# Interface mutations in a minibinder for bacterial shikimate kinase

Target, shikimate kinase: MTSPPAIVLVGFMGTGKSAVSQILAGQLGWQHLDTDALIVQRAGKPIPAIFAEEGEPHFRDLETQVIRALAGTKDAVVATGGGCVMRVDNIRALRELGMVVNLAARPEVILSRCGGDTGRPLLQTENPLARIHDLLALRAPLYAMAHHTVDTSDLGVAEVAEAILHLMPGRTP

Starting minibinder, 78 residues: SRFLDLYDKLAKMSDKDLEKLKGELEKILRILEKALAKVDPDSERGRKLRFQIRVTRDTIIAIMMILAKNAGREPFSQ

Predicted complex (target, then binder):
Amino acid sequence: MTSPPAIVLVGFMGTGKSAVSQILAGQLGWQHLDTDALIVQRAGKPIPAIFAEEGEPHFRDLETQVIRALAGTKDAVVATGGGCVMRVDNIRALRELGMVVNLAARPEVILSRCGGDTGRPLLQTENPLARIHDLLALRAPLYAMAHHTVDTSDLGVAEVAEAILHLMPGRTP
Amino acid sequence: SRFLDLYDKLAKMSDKDLEKLKGELEKILRILEKALAKVDPDSERGRKLRFQIRVTRDTIIAIMMILAKNAGREPFSQ
């Protein structure tokens, strides 16, 4: 298979999707797209407000709309929200768009990267590590729908971007 | 993807049949988990049981996602 027209990053929060996607887009000379930013733009309000005022099903509908609108986009690295894989239609559309890479990390690493972020309601529980562990276990088969997985636990952002480049068909020696 | 292929096959079934299959798989899962608890999980038999458990769980997850989609709900998220 020749070089993919796009690279899509999926994975749980705290795995580096935003930072890795920006660096990777820069290295490829491609545009950087972020589905959460596109959702905010479409809704006219921040994501926590969407959840609080409209509910999760509405957020997921916006997410699906944003993903569908990406159809045919080329020369792009796309960062996605951690829950977009909860709808099979989303991951199917993303796989059609390009090479889908799951960025993974151990629960304690995710907590360490996100633990100071008070804007993350999912981590505002008495036992955030157990919460992360449970969500990862539930989502594991869903993230496995990606074409590839890269464990970011012991890698910096630049190292993760380099690993993704080596996954691209026709780019490795 | 194996999960996508499984999902597509299951999505052809009625909700009534999916609920029945899910119930049967939940019973099978409990039997497999009990069997795994009695063996070294890294033995040949333990590895076979872990694989069967994974396939059974993935099938239950796919059914839950299909049933939720058909009902206009989210299955399990966050």
């Amino acid at each position: 298979m020749t070089s993919p027209p796009a690279i899509v990053l999926v994975g749980f929060m705290g795995t580096g999707k935003s930072a890795v996607s920006q660096i990777l887009a820069g290295q490829l000379g491609w545009q950087h797209l972020d589905t959460d930013a596109l959702i905010v733009q479409r809704a006219g309000k921040p994501i926590p407000a969407i959840f609080a005022e409209e509910g999760e099903p509405h957020f997921r509908d916006l997410e699906t709309q944003v993903i569908r609108a990406l159809a045919g986009t080329k020369d792009a690295v796309v960062a996605t929200g951690g829950g977009c894989v909860m709808r099979v239609d989303n991951i199917r559309a993303l796989r059609e768009l390009g090479m889908v890479v799951n960025l993974a990390a151990r629960p304690e690493v995710i907590l360490s990267r996100c633990g100071g972020d008070t804007g993350r309601p999912l981590l505002q529980t008495e036992n955030p590590l157990a919460r992360i562990h449970d969500l990862l276990a539930l989502r594991a088969p869903l993230y496995a729908m990606a074409h590839h997985t890269v464990d970011t636990s012991d890698l910096g952002v630049a190292e993760v971007a380099e690993a993704i480049l080596h996954l691209m068909p026709g780019r490795t020696p | 993807s194996r999960f996508l292929d499984l999902y597509d096959k299951l999505a052809k079934m009625s909700d009534k049949d999916l609920e029945k299959l899910k119930g049967e798989l939940e019973k099978i899962l409990r039997i497999l988990e009990k069997a795994l608890a009695k063996v070294d999980p890294d033995s040949e038999r333990g590895r076979k049981l872990r694989f069967q458990i994974r396939v059974t769980r993935d099938t239950i997850i796919a059914i839950m996602m299909i049933l939720a989609k058909n009902a206009g709900r989210e299955p399990f998220s966050q």

The target site is largely helical. Its nonpolar surface includes Met86, Val88, Leu138, Pro141, Leu142 and Met145, alongside charged residues such as Arg60, Arg87, Asp89 and Arg92. The binder meets it with helix 1, helix 3 and the C-terminal loop.

All structures and binding outcomes here come from computation, not measurement. Each variant is built on and compared with the current lead, initially the starting design. Residues below belong to the binder unless assigned to the target.

## The C-terminal loop and the helices

The first variant has leucine in place of Glu74, a loop residue that lies against target Glu56, Pro57 and Arg60 and forms a salt bridge with target Arg87. Predicted binding is greatly reduced. No reliable pose emerges, plausibly because leucine cannot pair with the arginine.

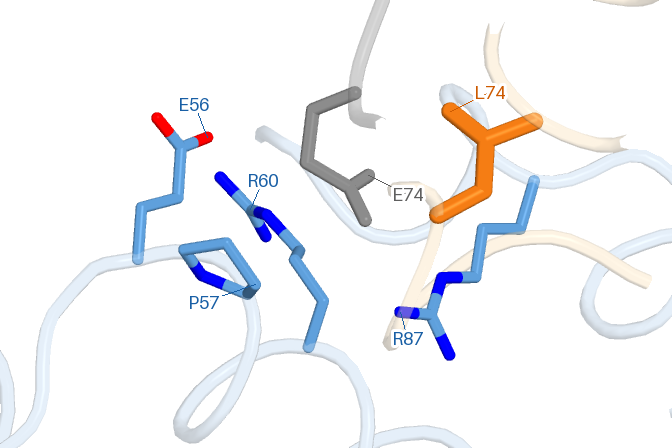
Leucine (new, orange) in place of Glu74 (old, gray), overlaid on the earlier pose beside target Glu56, Pro57, Arg60 and Arg87 (blue). In every panel, a dashed line is a polar contact in that particular model; the text counts only contacts that most of the models share.

The next has leucine in place of Phe3, phenylalanine in place of Met65, alanine in place of Glu74 and glutamate in place of Gln78. Phe3 covers target Pro141, Leu142 and Met145, Met65 meets target Met86 and Leu142, and Gln78 grazes target Arg131. The set is predicted to weaken binding sharply. The binder has no dependable placement, and the missing Glu74 charge is one possible cause.

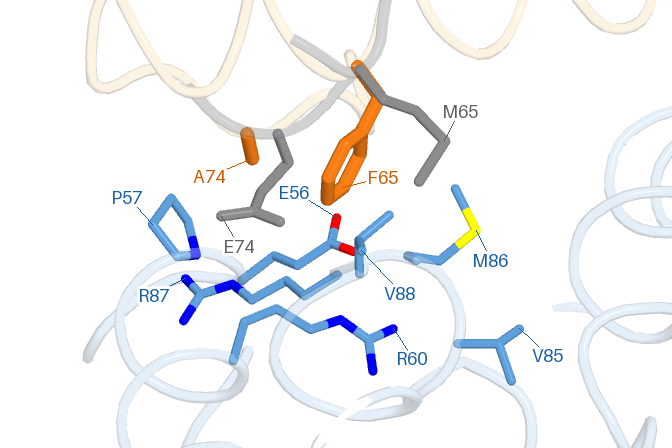
Phe65 and Ala74 overlaid near target Arg60, Met86 and Arg87.

Another combines proline in place of Phe3, aspartate in place of Glu74 and glutamate in place of Asp8, the salt-bridge partner of target Arg92. Predicted binding falls steeply, leaving no clear pose. Proline may disturb helix 1, and both acids change their reach despite keeping their charge.

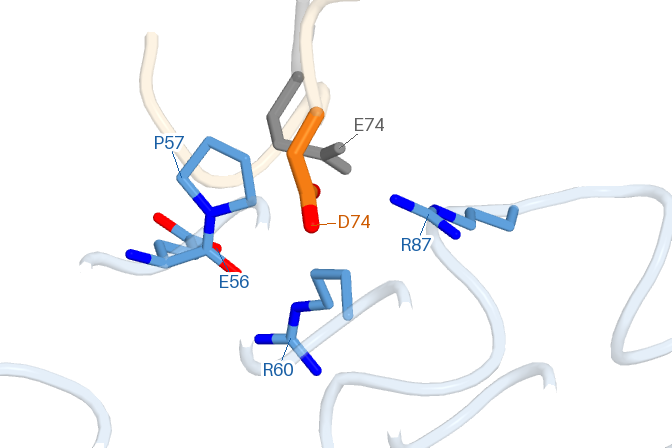
Asp74 overlaid near target Glu56, Pro57, Arg60 and Arg87.

## Helix 1 and accompanying positions

Methionine in place of both Arg2 and Leu6, proline in place of Glu44 and serine in place of Thr59 alter residues without steady target contacts. Together they are predicted to diminish binding greatly. No trustworthy complex results, which the contacts do not explain.

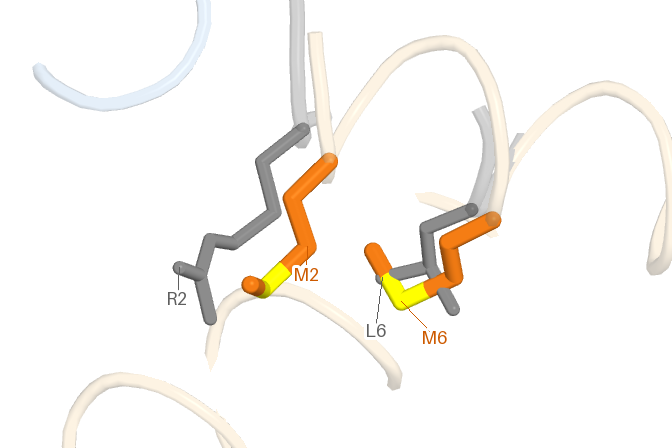
Met2 and Leu6 overlaid, with no target residue close enough to draw.

The next variant has isoleucine in place of Ser1, threonine in place of Phe3, phenylalanine in place of Ile61 and glutamine in place of Lys69. Ser1 brushes target Arg95 and Met145, Ile61 rests on target Pro141, and Lys69 pairs with target Asp89. Predicted binding is much reduced and the pose is uncertain. Altered packing and the missing lysine charge could both contribute.

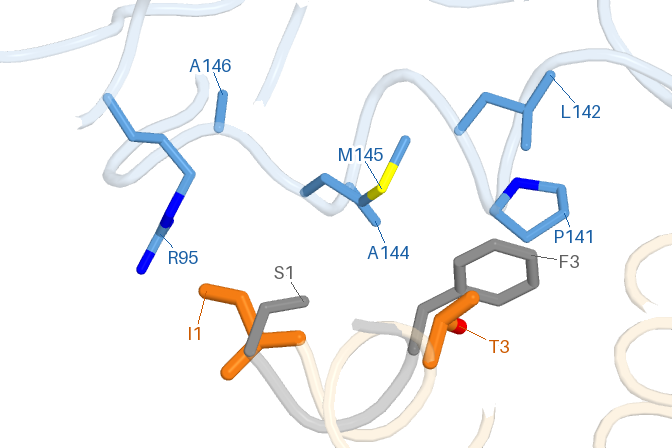
Thr3 and Ile1 overlaid near target Arg95, Pro141, Leu142 and Met145.

Phenylalanine in place of Leu4 changes only a residue resting on target Met145. It is predicted to weaken binding severely. The binder finds no convincing position, suggesting that a rigid ring fits this space poorly.

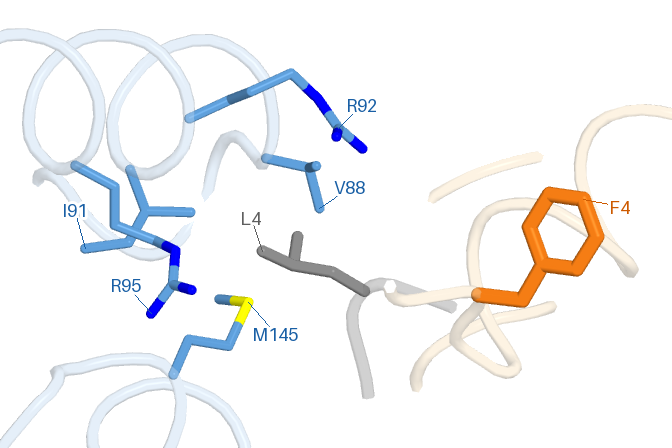
Phe4 overlaid near target Val88, Ile91, Arg92 and Met145.

Valine in place of Tyr7 alters the side chain lying against target Val88. Predicted binding drops sharply, without a reliable pose. Valine may be too short to reach, and its β-branching is less suited to a helix.

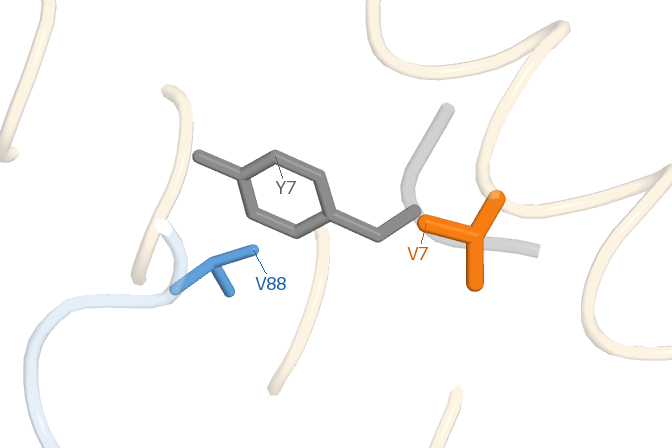
Val7 overlaid near target Val88.

Methionine in place of Leu4 and aspartate in place of Glu74, the respective partners of target Met145 and Arg87, accompany isoleucine in place of Lys48, which has no steady contact. Predicted binding is greatly reduced. The interface is unresolved, though the shorter acid may struggle to reach the arginine.

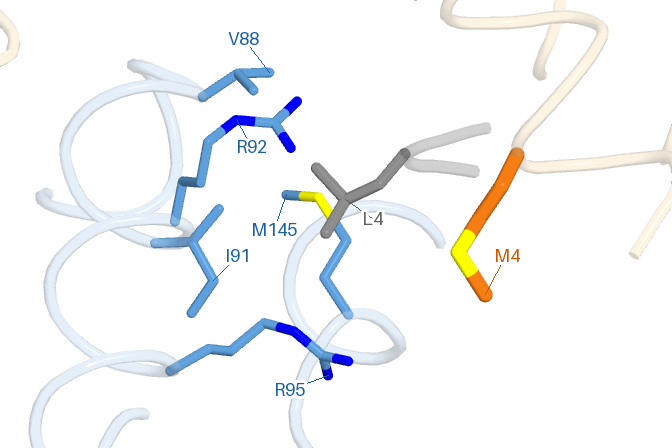
Met4 overlaid near target Val88, Ile91, Arg92 and Met145.

Histidine in place of Tyr7 and arginine in place of Met65 change residues touching target Val88, Met86 and Leu142. They come with asparagine in place of Ser77, which skims target Glu56. This combination is predicted to diminish binding markedly. No clear pose remains, perhaps because arginine brings charge onto a nonpolar surface.

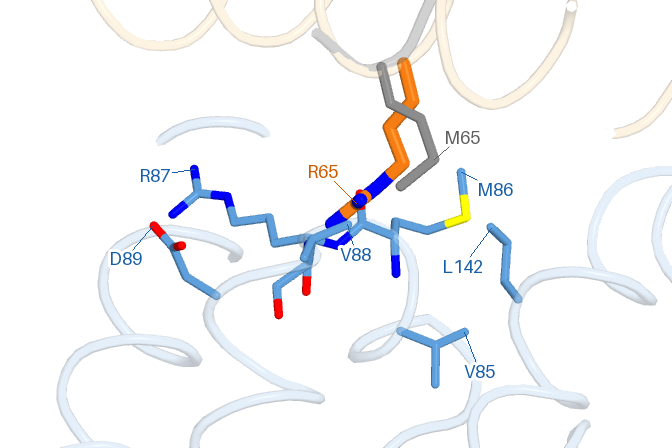
Arg65 overlaid near target Met86, Val88, Asp89 and Leu142.

Another variant has phenylalanine in place of Leu4, glutamate in place of Asp8, valine in place of Glu74 and asparagine in place of Gln78. The originals meet target Met145, Arg92, Arg87 and, faintly, Arg131, respectively. Predicted binding is far weaker, with no dependable placement. Phe4 alone has a similar effect, so the other mutations cannot be judged.

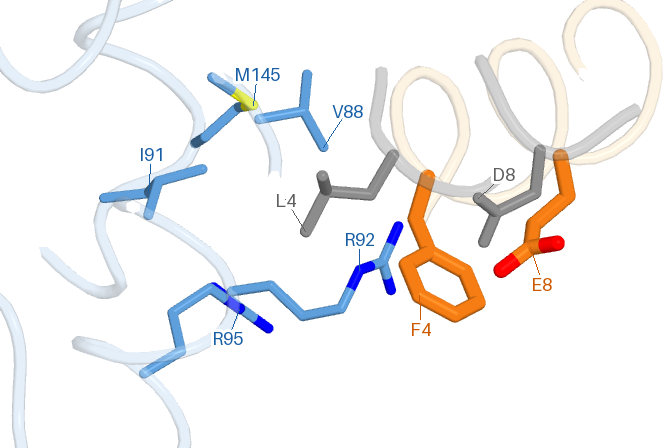
Phe4 and Glu8 overlaid near target Val88, Arg92 and Met145.

Isoleucine in place of Tyr7 revisits the contact with target Val88. The mutation is predicted to weaken binding greatly and leaves the pose uncertain. Taken with valine, it suggests that a β-branched aliphatic side chain cannot supply the reach or flat surface of tyrosine.

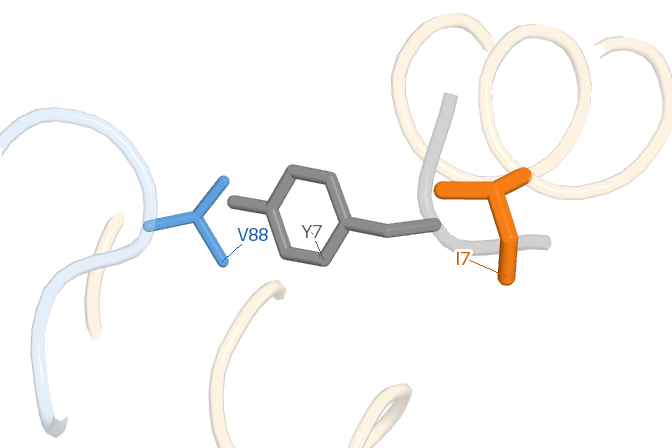
Ile7 overlaid near target Val88.

## The tail and helix 3

Glutamate in place of Ser77 adds charge where the tail lightly touches target Glu56. Predicted binding is improved, and this variant becomes the current lead. Glu77 still only grazes the same residue, so direct contacts do not account for the gain.

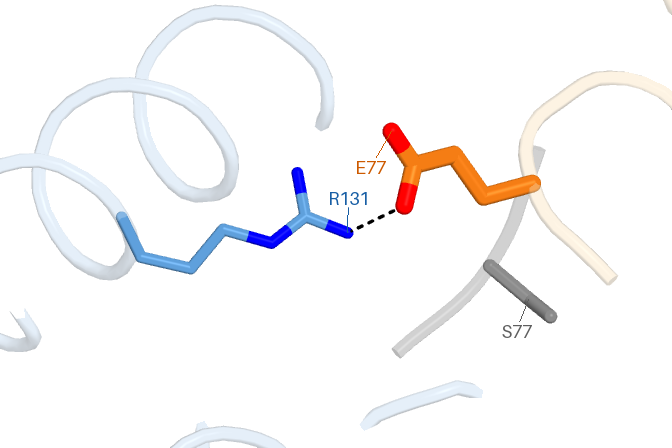
Glutamate in place of Ser77, with the old binder overlaid on the new pose near target Arg131.

The following variant has alanine in place of Thr56, tyrosine in place of Asp58 and phenylalanine in place of Ala62, all in helix 3. Only Asp58 has a steady contact beforehand, with target Pro141. The set is predicted to boost binding greatly and is carried forward.

Tyr58 lies against target Ala140 and Pro141, while Phe62 covers target Pro141, Leu142 and Met145. Phe3 gives up those same residues for target Ala144, Tyr7 gains target Met145, and Ile61 regains target Pro141. Aromatic rings probably cover this nonpolar patch better than an acid and a methyl group do, although no mutation is tested alone.

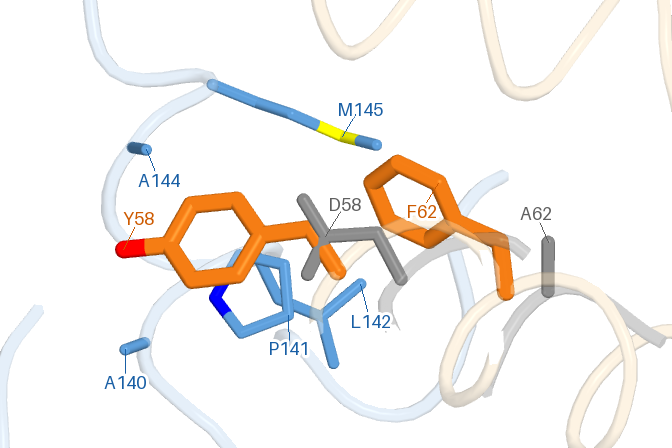
Tyrosine in place of Asp58 and phenylalanine in place of Ala62, beside target Ala140, Pro141, Leu142 and Met145.

Next come methionine in place of Leu4, proline in place of Glu44 and aspartate in place of Glu74. Leu4 touches target Met145, and Glu44 has no steady partner. Glu74 rests on target Pro57 and Arg60, sits near the like-charged target Asp61 and pairs with target Arg87. Predicted binding is reduced.

Met4 reaches target Ile91 and Arg92 as well as Met145, but Asp74 holds no steady contact. Met65 and Pro75 lose target Met86, and Lys69 loses its salt bridge to target Asp89. The shorter acid may release the loop, outweighing the added packing.

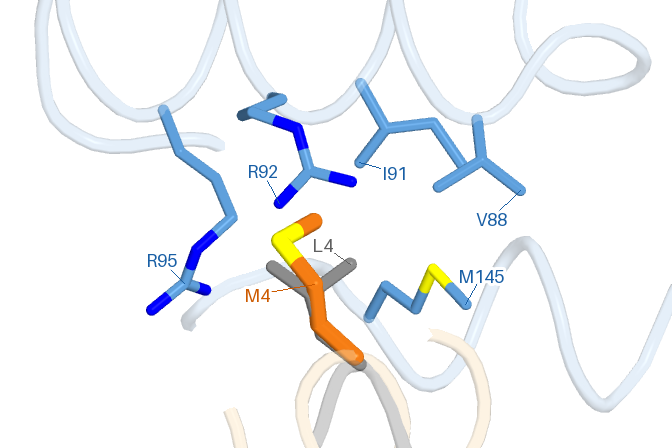
Methionine in place of Leu4, beside target Ile91, Arg92 and Met145.

Glutamate in place of Lys16, isoleucine in place of Lys48 and serine in place of Thr59, all without steady contacts, join aspartate in place of Tyr58, which covers target Ala140 and Pro141. Predicted binding falls steeply, and no reliable pose remains. Losing the ring is a plausible cause, but earlier leads accommodate Asp58, so the other mutations may matter too.

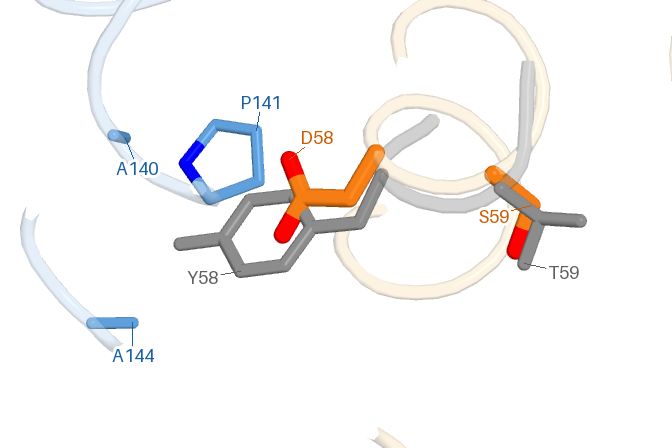
Asp58 and Ser59 overlaid near target Ala140, Pro141 and Ala144.

## The face formed by helices 1 and 3

A further variant has tyrosine in place of Phe3, glutamate in place of Ala11, lysine in place of Glu19 and isoleucine in place of Met65. Phe3 touches target Ala144 and Met65 meets target Met86 and Leu142, while the others lack steady contacts. The combination is predicted to strengthen binding and becomes the current lead. Tyr3 and Ile65 keep their predecessors' partners, and Glu11 forms a salt bridge with target Arg92. That pairing is a likely contributor, though it is not isolated.

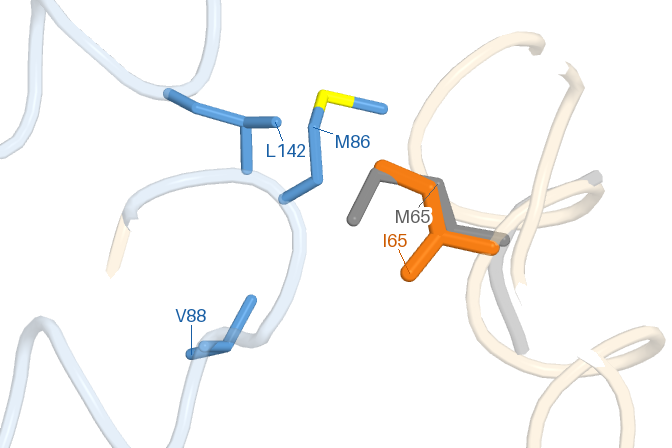
Isoleucine in place of Met65, beside target Met86, Val88 and Leu142.

Lysine in place of Tyr7, phenylalanine in place of Tyr58 and glycine in place of Phe76 are introduced together. Tyr7 lies on target Val88 and Met145, Tyr58 on target Ala140 and Pro141, and Phe76 on target Met86 and Leu138. Predicted binding is greatly reduced, with no convincing pose. Removing the rings at 7 and 76 probably costs nonpolar packing, and the role of the Tyr58 hydroxyl cannot be separated.

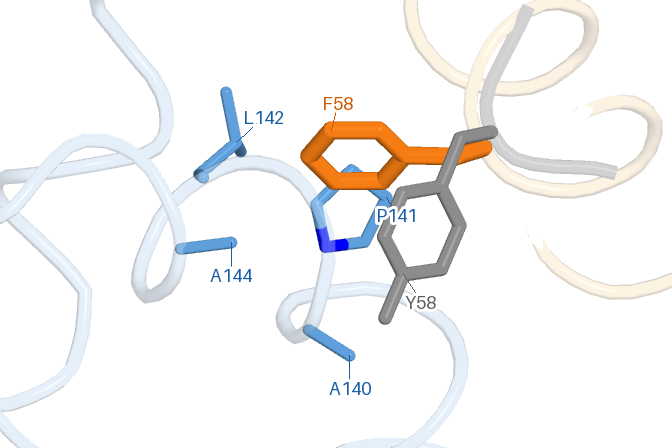
Phe58 overlaid near target Ala140, Pro141, Leu142 and Ala144.

## The whole interface

The best design carries Tyr3, Glu11, Lys19, Ala56, Tyr58, Phe62, Ile65 and Glu77. Its interface is modelled with confidence, and predicted binding is greatly improved over the start.

Final sequence: SRYLDLYDKLEKMSDKDLKKLKGELEKILRILEKALAKVDPDSERGRKLRFQIRVARYTIIFIMIILAKNAGREPFEQ

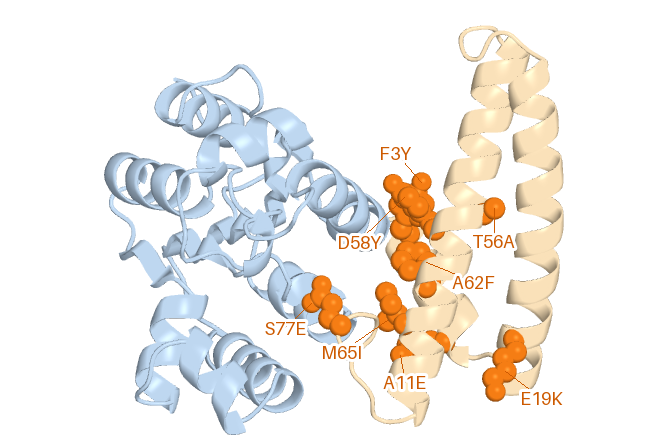
The final complex, with the target pale blue, the binder pale orange and side chains that differ from the start as orange spheres.

The predictions favor broad nonpolar coverage of the target helix around Pro141, Leu142 and Met145, with aromatic rings at binder positions 58 and 62 and support from Leu4, Ile61 and a ring at 3. Tyrosine at 7, isoleucine or methionine at 65 and phenylalanine at 76 extend this coverage to target Val88, Met86 and Leu138. Around that patch they favor complementary charges: Asp8 and Glu11 for target Arg92, Lys69 for target Asp89, and Glu74 for target Arg87. Glu77 is also favored, for reasons that remain unclear.

The clearest changes to avoid are those predicted to weaken binding on their own: phenylalanine at 4, valine or isoleucine at 7, and leucine at 74. Aspartate at 74, positive charge at 7 or 65, and glycine at 76 also appear unfavorable, but that evidence comes only from combined mutations.